# Nanobody substitutions at the interface with a Spiroplasma citri DNA uptake protein

The target is a DNA uptake protein from Spiroplasma citri, possibly one domain of it: MIQNNTKFRTFQFGGLKFTVLHKTINDDDENNNSLVLLVKINQYQILLTGDISKKIEINLLKEQLYPITLLQVPHHGSETSSSLVFLHKIMPKVCFISGEKTKRQNYPAPIVIENLKTIRCQIYFTNGK

The starting nanobody, numbered sequentially along its chain: DVQLVESGGGLVQPGGSLRLSCAASGRTSDIIMTGWFRQAPGKEREFVVAIFWDGITRDAVSLEGRFTISRDNAKNTVYLQINSLRPEDTAVYYCASVTPEGYEKGSGYDLFNYWGQGTLVTVSS

Predicted starting complex, target first:
Amino acid sequence: MIQNNTKFRTFQFGGLKFTVLHKTINDDDENNNSLVLLVKINQYQILLTGDISKKIEINLLKEQLYPITLLQVPHHGSETSSSLVFLHKIMPKVCFISGEKTKRQNYPAPIVIENLKTIRCQIYFTNGK
Amino acid sequence: DVQLVESGGGLVQPGGSLRLSCAASGRTSDIIMTGWFRQAPGKEREFVVAIFWDGITRDAVSLEGRFTISRDNAKNTVYLQINSLRPEDTAVYYCASVTPEGYEKGSGYDLFNYWGQGTLVTVSS
């Protein structure tokens, strides 16, 4: 069952509740056009952030996103996101970083790792495709 | 701009309690988060506890819950209650805030872009 509300699109599929928290068209930075999805499975909340930057993260601070069970760390752990303020607000228990190698990017940035450790998120790396 | 002024520091006996105040003025509606930091002699400044604009609080786990933050919105004042004081709590305590500008430009705790001048807490040993 798919449900829409006045602020965000919320829908249900297969016993999962999905809420679209962000989608942007025409941002100069294509990464900020990523979908941000909150997925609820019973008591677990999973936040999928795509490649958003701090510009989008600050808008998410207004949402009721505590506690997050699992965070997909934005933008492969780019320093342009994962601010300590955002992480303190949502306090994810588990943080996964999609590890797709690019020749010219040093992700995850050391400051992002430091921030995740500061809030004691358990960090896992995935092999991206 | 935001201005922060701490008060309430002083000399206290081990096992005692103290309440610090942080009065905010200026564009206080822009504050995303207010926090307390401390700096002991010869040590780096460390995070103690913070409160978000919506009232959610977060504390440093290493401090074992002895530090409690609260806020009085009518007075634009944030408080730090320190209980069961120990000699190692001796430090200058700083109040600091994050605004959208700090959020965008800072890294780690450098996100805090407004700071008070600090108030000294001395726990006799």

Every structure and binding effect described here is computed, not measured.

## The CDR2 and CDR3 contacts

Trial 1 makes W53D/K105R/D110Y/L111F, and predicted affinity falls sharply. In CDR2, W53 rests against target L61 and K62, while aspartate finds no lasting partner. In CDR3, F111 trades target L84 for S83, and binder Y109 loses its hydrogen bond to target H88. Positions 105 and 110 have no stable contact before or after. The loss cannot be assigned to one substitution.

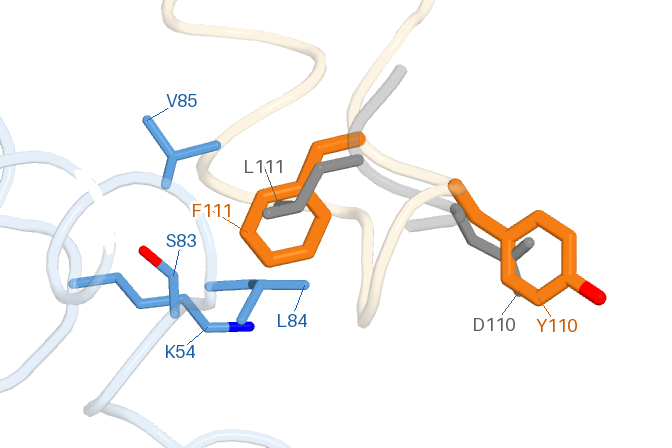
L111F and D110Y near target K54, S83, L84 and V85, with old side chains gray, new ones orange and target residues blue. Only one of the repeated predictions is pictured each time, with dashes for its possible hydrogen bonds; the text follows the consensus of the predictions, so the two can differ.

In trial 2, W53I is a predicted loss for binding. Isoleucine is hydrophobic too, but keeps neither contact with target L61 and K62. The broad tryptophan ring probably supplies reach that helps this baseline.

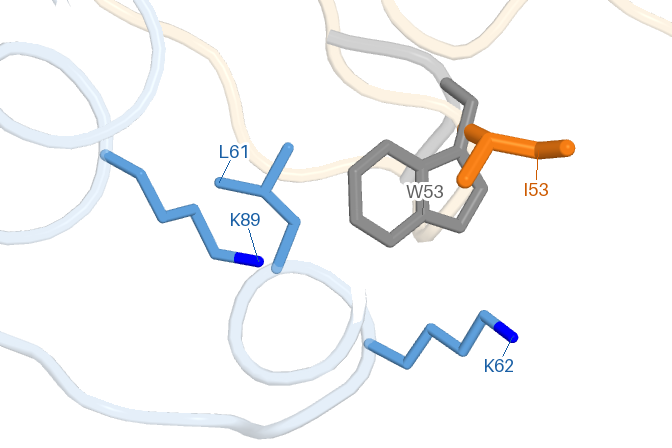
W53I with target L61, K62 and K89.

Trial 3 tests D54N/S107L/G108K/Y109H, which on this prediction would make binding much weaker. The variant cannot be placed reliably, so only the old contacts offer clues. Binder D54 forms a salt bridge with target K89, which neutral asparagine cannot do. In CDR3, S107 meets target I111, and Y109 lies against target L84 and T118 while hydrogen-bonding to H88.

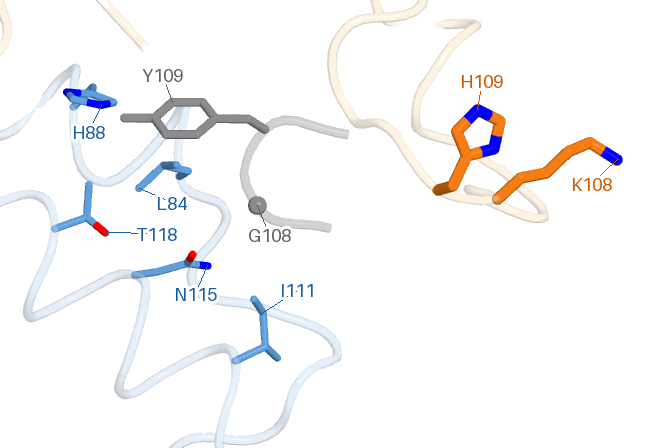
Y109H and G108K laid onto the baseline pose, with target L84, H88, I111, N115 and T118.

## Around target H88 and K89

Trial 4, I32A/F52Y/R58P/L111I, gives a large drop in predicted affinity and no trustworthy pose. In the baseline, CDR1's I32 touches target I58, and CDR2's F52 covers target V85, H88 and K89. Binder R58 stretches along target Y66, H88 and M91, hydrogen-bonding to the backbone of H88 and K89. Proline cannot donate those bonds and may distort the binder's backbone.

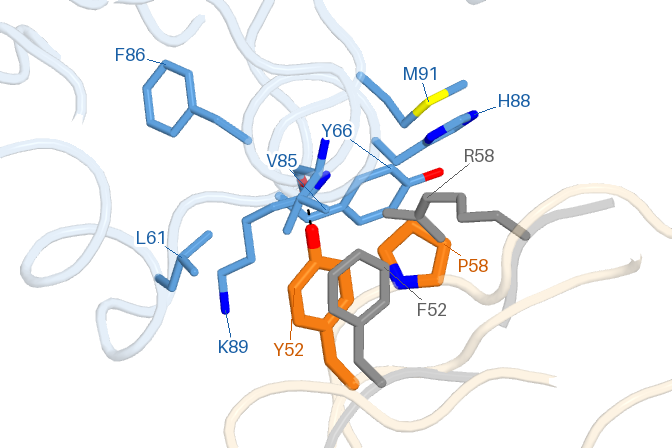
F52Y and R58P with target Y66, V85, H88, K89 and M91.

In trial 5, R58H/G106S/G108E/Y109D is a heavy predicted loss for binding, again with uncertain placement. Histidine lacks arginine's reach, and aspartate cannot supply Y109's aromatic surface. The backbone of binder G106 hydrogen-bonds to target K54, so replacing both glycines may also upset the shape of CDR3.

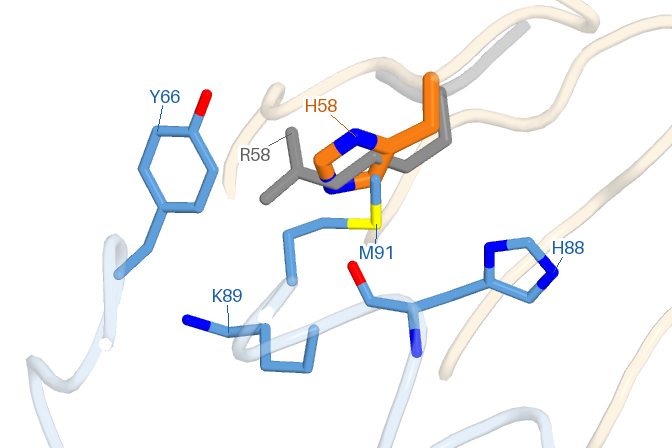
R58H with target Y66, H88, K89 and M91.

Trial 6 makes R58T alone, which is predicted to strengthen binding and becomes the baseline. Threonine gives up target Y66, M91 and the backbone bonds, but touches H88 and hydrogen-bonds to it. Meanwhile, binder Y103 in CDR3 swaps its hydrogen bonds with target E57 and S83 for bonds to K54 and the I58 backbone. The gain could come from the compact polar contact or from that rearrangement.

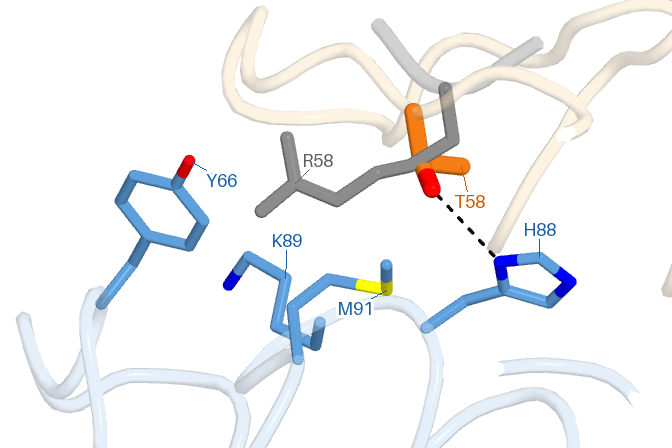
R58T with target Y66, H88, K89 and M91.

## CDR3 along target K54, L84 and V85

For trial 7, D59L/V98Q/L111I, predicted affinity is far lower. CDR2's L59 loses the aspartate's faint contact with target H88. Q98 grazes target I58 and L61 instead of V85, and binder I111 keeps V85 but leaves L84. Binder Y103 also loses its hydrogen bonds with target K54, so the cost may be spread across CDR3.

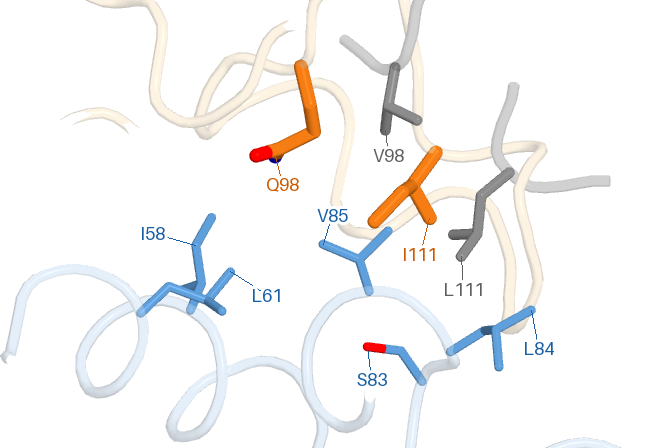
L111I and V98Q with target I58, L61, S83, L84 and V85.

In trial 8, S107E/G108T/Y109H/L111I is a large predicted loss for binding, and its pose is unreliable. In the baseline, S107 makes a backbone-to-backbone hydrogen bond with target L84 and also bonds to N115. G108 just brushes target L84, I111 and N115. Larger side chains may crowd this close approach, although Y109's ring changes too.

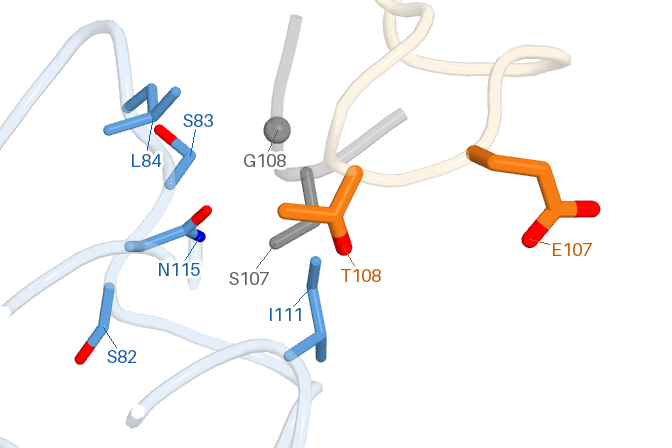
G108T and S107E laid onto the baseline pose, with target S82, S83, L84, I111 and N115.

Trial 9 introduces T58S/Y103I/E104D/L111I, which would weaken binding on this prediction. Serine retains the bond to target H88, and binder I111 still meets target L84 and V85. I103 keeps target I58 and V85 but loses tyrosine's bonds to the target backbone. D104 loses the backbone bond to target K54, and S107 lets go of target L84 and N115. A looser CDR3 is the likely cost.

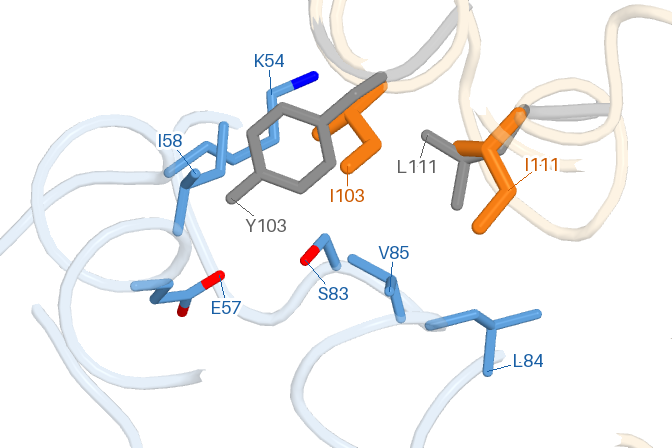
Y103I and L111I with target K54, E57, I58, S83, L84 and V85.

Trial 10, K105R, leaves predicted affinity about level, so the baseline stays. Both side chains are positive, and either residue only skims target K54.

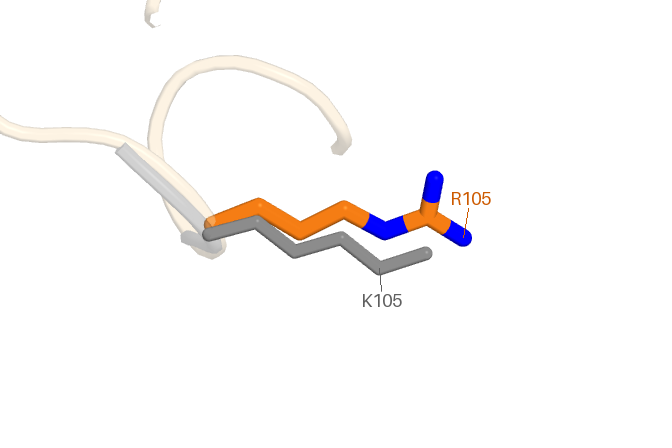
K105R, with no target residue close enough to draw.

In trial 11, N113D is predicted to be roughly binding-neutral and is not kept. Neither residue has a lasting target contact, which probably explains why the added charge matters little.

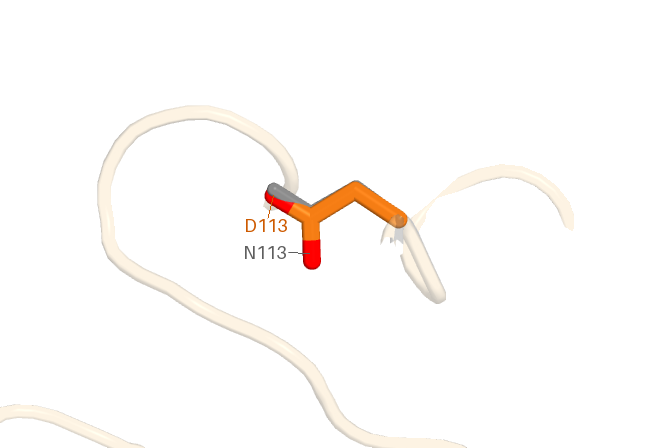
N113D, with no target residue near enough to show.

Trial 12 combines E104Q/K105R/L111A, which should make binding stronger according to the prediction, and this becomes the baseline. Q104 keeps the backbone bond to target K54, so that bond does not need a negative side chain. A111 gives up target L84 and only grazes V85. Binder I32 regains target I58, while Y103 returns to target E57 at the expense of its bonds to K54 and I58. Since K105R alone made little difference, the other substitutions are likelier contributors, perhaps by letting the loop settle differently.

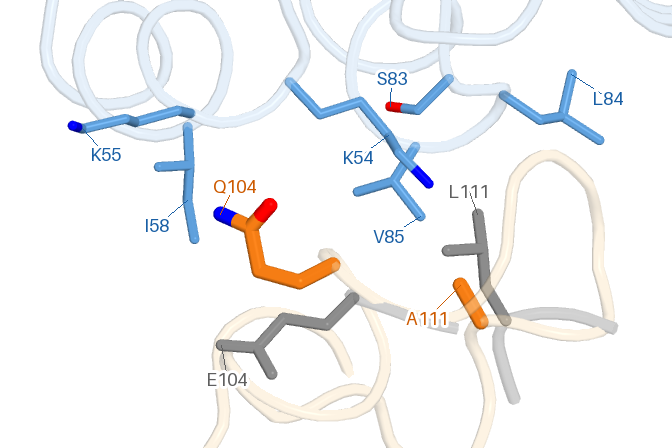
E104Q and L111A with target K54, K55, I58, S83, L84 and V85.

## Binder position 103 and the surrounding loops

With I32P/Y103F/A111P in trial 13, predicted affinity drops steeply, and no dependable pose emerges. Baseline Y103 nestles among target K54, E57, I58, L61, S83 and V85, hydrogen-bonding to E57 and S83. Phenylalanine lacks its hydroxyl, but the prolines could just as well distort CDR1 and CDR3.

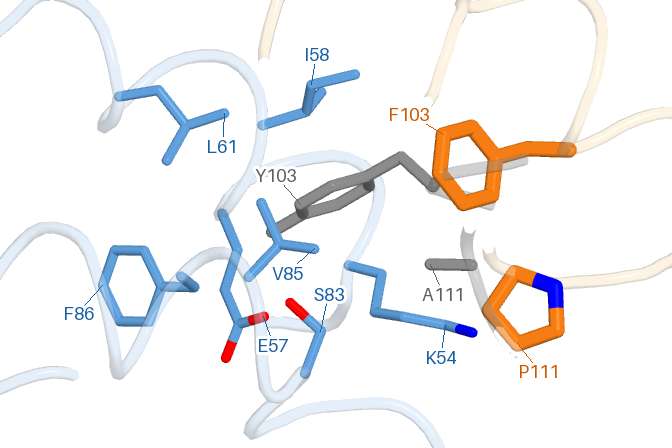
Y103F and A111P laid onto the baseline pose, with target K54, E57, I58, L61, S83 and V85.

In trial 14, I32Y/T58I/Y103H is a major predicted loss for binding. Y32 adds a contact with target L61, but isoleucine at binder position 58 cannot hydrogen-bond to target H88. H103 keeps the bond to target S83 and loses the one to E57. Binder F47, in the framework, and Y109 also lose their hold on H88. The extra hydrophobic contact apparently cannot offset these losses.

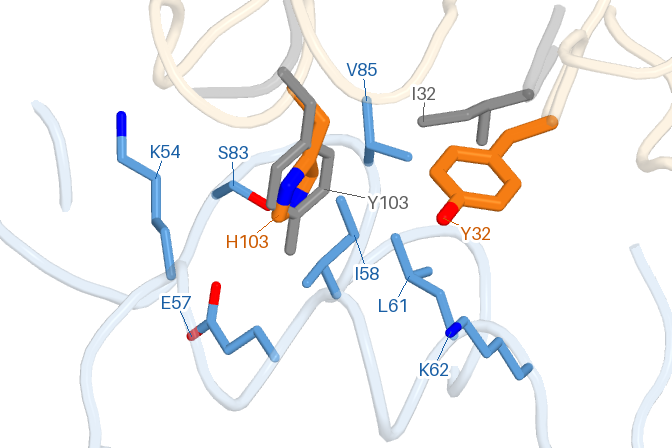
Y103H and I32Y with target K54, E57, I58, L61, S83 and V85.

Trial 15 tests Y103Q/G106R/Y109F, predicted to make binding far weaker. Q103 still bonds to target S83 but no longer reaches K54, E57 or L61. R106 keeps the backbone bond to target K54. F109 stays against target L84 and T118, but has no hydroxyl for H88. The pose shifts, costing binder M33 its contact with target V85, F47 its contact with H88 and T58 its bond to H88.

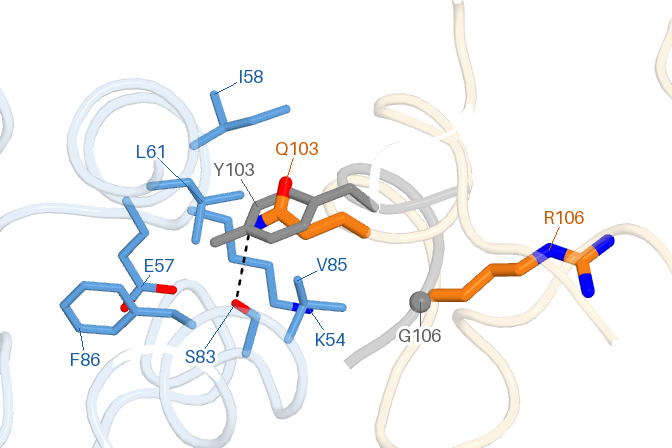
Y103Q and G106R with target K54, E57, I58, L61, S83 and V85.

Trial 16, T34S/W53D/T58R/S107T, raises predicted affinity and becomes the baseline. T107 keeps serine's backbone bonds to target L84 and N115, adds hydrogen bonds to K54 and the E79 backbone, and touches target I111. Its hydroxyl and methyl seem suited to this mixed polar and hydrophobic spot. R58 recovers its earlier contacts, and Q104 gains a bond to the target K55 backbone. Neither S34 in CDR1 nor D53 holds a target contact.

No substitution is isolated here. Still, this combination gains despite losing W53 and reversing R58T, so those earlier single results may depend on their background.

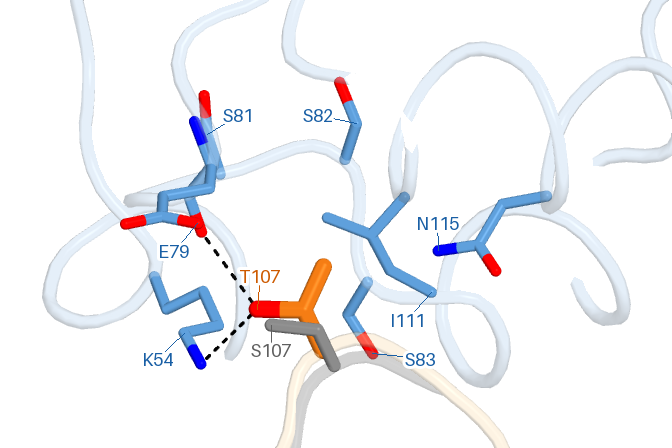
S107T with target K54, E79, S81, S82, S83, I111 and N115.

In trial 17, Y103F/T107I/G108T is a large predicted loss for binding, with the placement in doubt. It removes hydroxyls at binder position 103, which bonds to target E57, and at 107, which bonds to target K54 and E79. It also adds bulk at 108. Any of these could unseat CDR3.

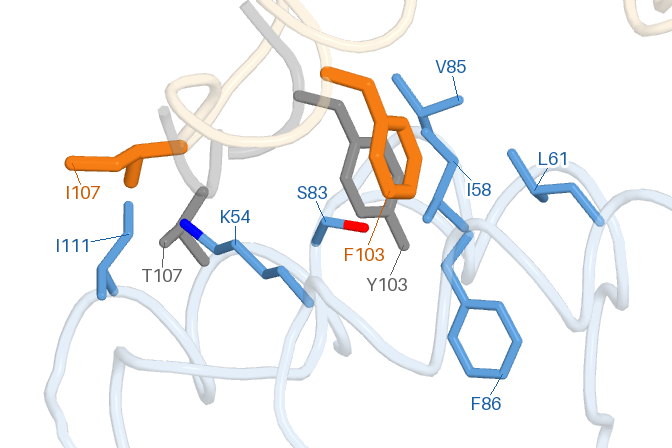
Y103F and T107I with target K54, I58, L61, S83, V85, F86 and I111.

Trial 18 makes D54Y/Y103Q/Y109V, which on this prediction would weaken binding greatly. Y54 touches target K89 but cannot form the salt bridge. Q103 covers less of the target and bonds to S83 instead of E57. V109 merely brushes target L84, losing T118 and H88, and binder G106 loses its bond to target K54. Both charge pairing and aromatic coverage appear to suffer.

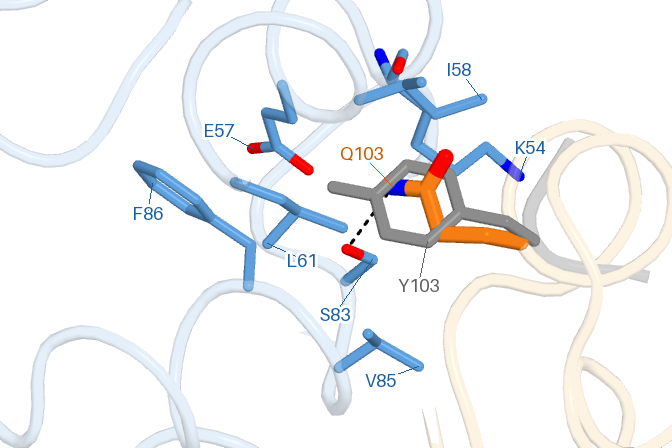
Y103Q with target K54, E57, I58, L61, S83, V85 and F86.

## What this target wants from a binder

The best design comes from trial 16 and differs from the start by T34S/W53D/E104Q/K105R/S107T/L111A. It has a confidently modelled interface and much better predicted binding: DVQLVESGGGLVQPGGSLRLSCAASGRTSDIIMSGWFRQAPGKEREFVVAIFDDGITRDAVSLEGRFTISRDNAKNTVYLQINSLRPEDTAVYYCASVTPEGYQRGTGYDAFNYWGQGTLVTVSS

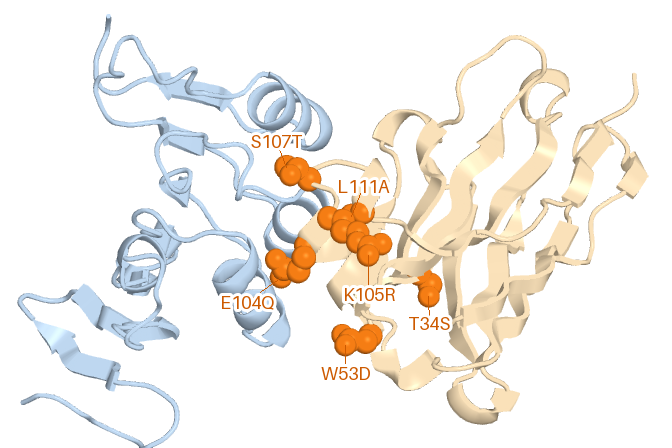
The final complex, with the target pale blue, the binder pale orange and side chains that differ from the start as orange spheres.

The predictions favor tyrosines at binder positions 103 and 109. Y103 covers the target patch around I58, L61 and V85 while bonding to E57. Y109 lies on target L84 and T118 while bonding to H88. Every variant replacing either fares worse, though always with other substitutions present.

Between the tyrosines, the favored loop has glutamine at 104, glycines at 106 and 108, and a small hydroxyl-bearing residue at 107, holding target K54, L84 and N115 largely through its backbone. Alanine suffices at binder position 111.

Around target H88 and K89, the favored designs keep aromatic F47 and F52, acidic D54, and a hydrogen-bonding arginine or threonine at 58. Hydrophobic binder I32, M33 and V98 cover target I58 and V85. Binder positions 105 and 113 tolerate the similar-sized replacements tried, and W53 is dispensable in the final combination.

The predictions argue against combinations that strip the tyrosine hydroxyls, add bulk at 107 or 108, remove D54's charge, or put proline into contacting positions.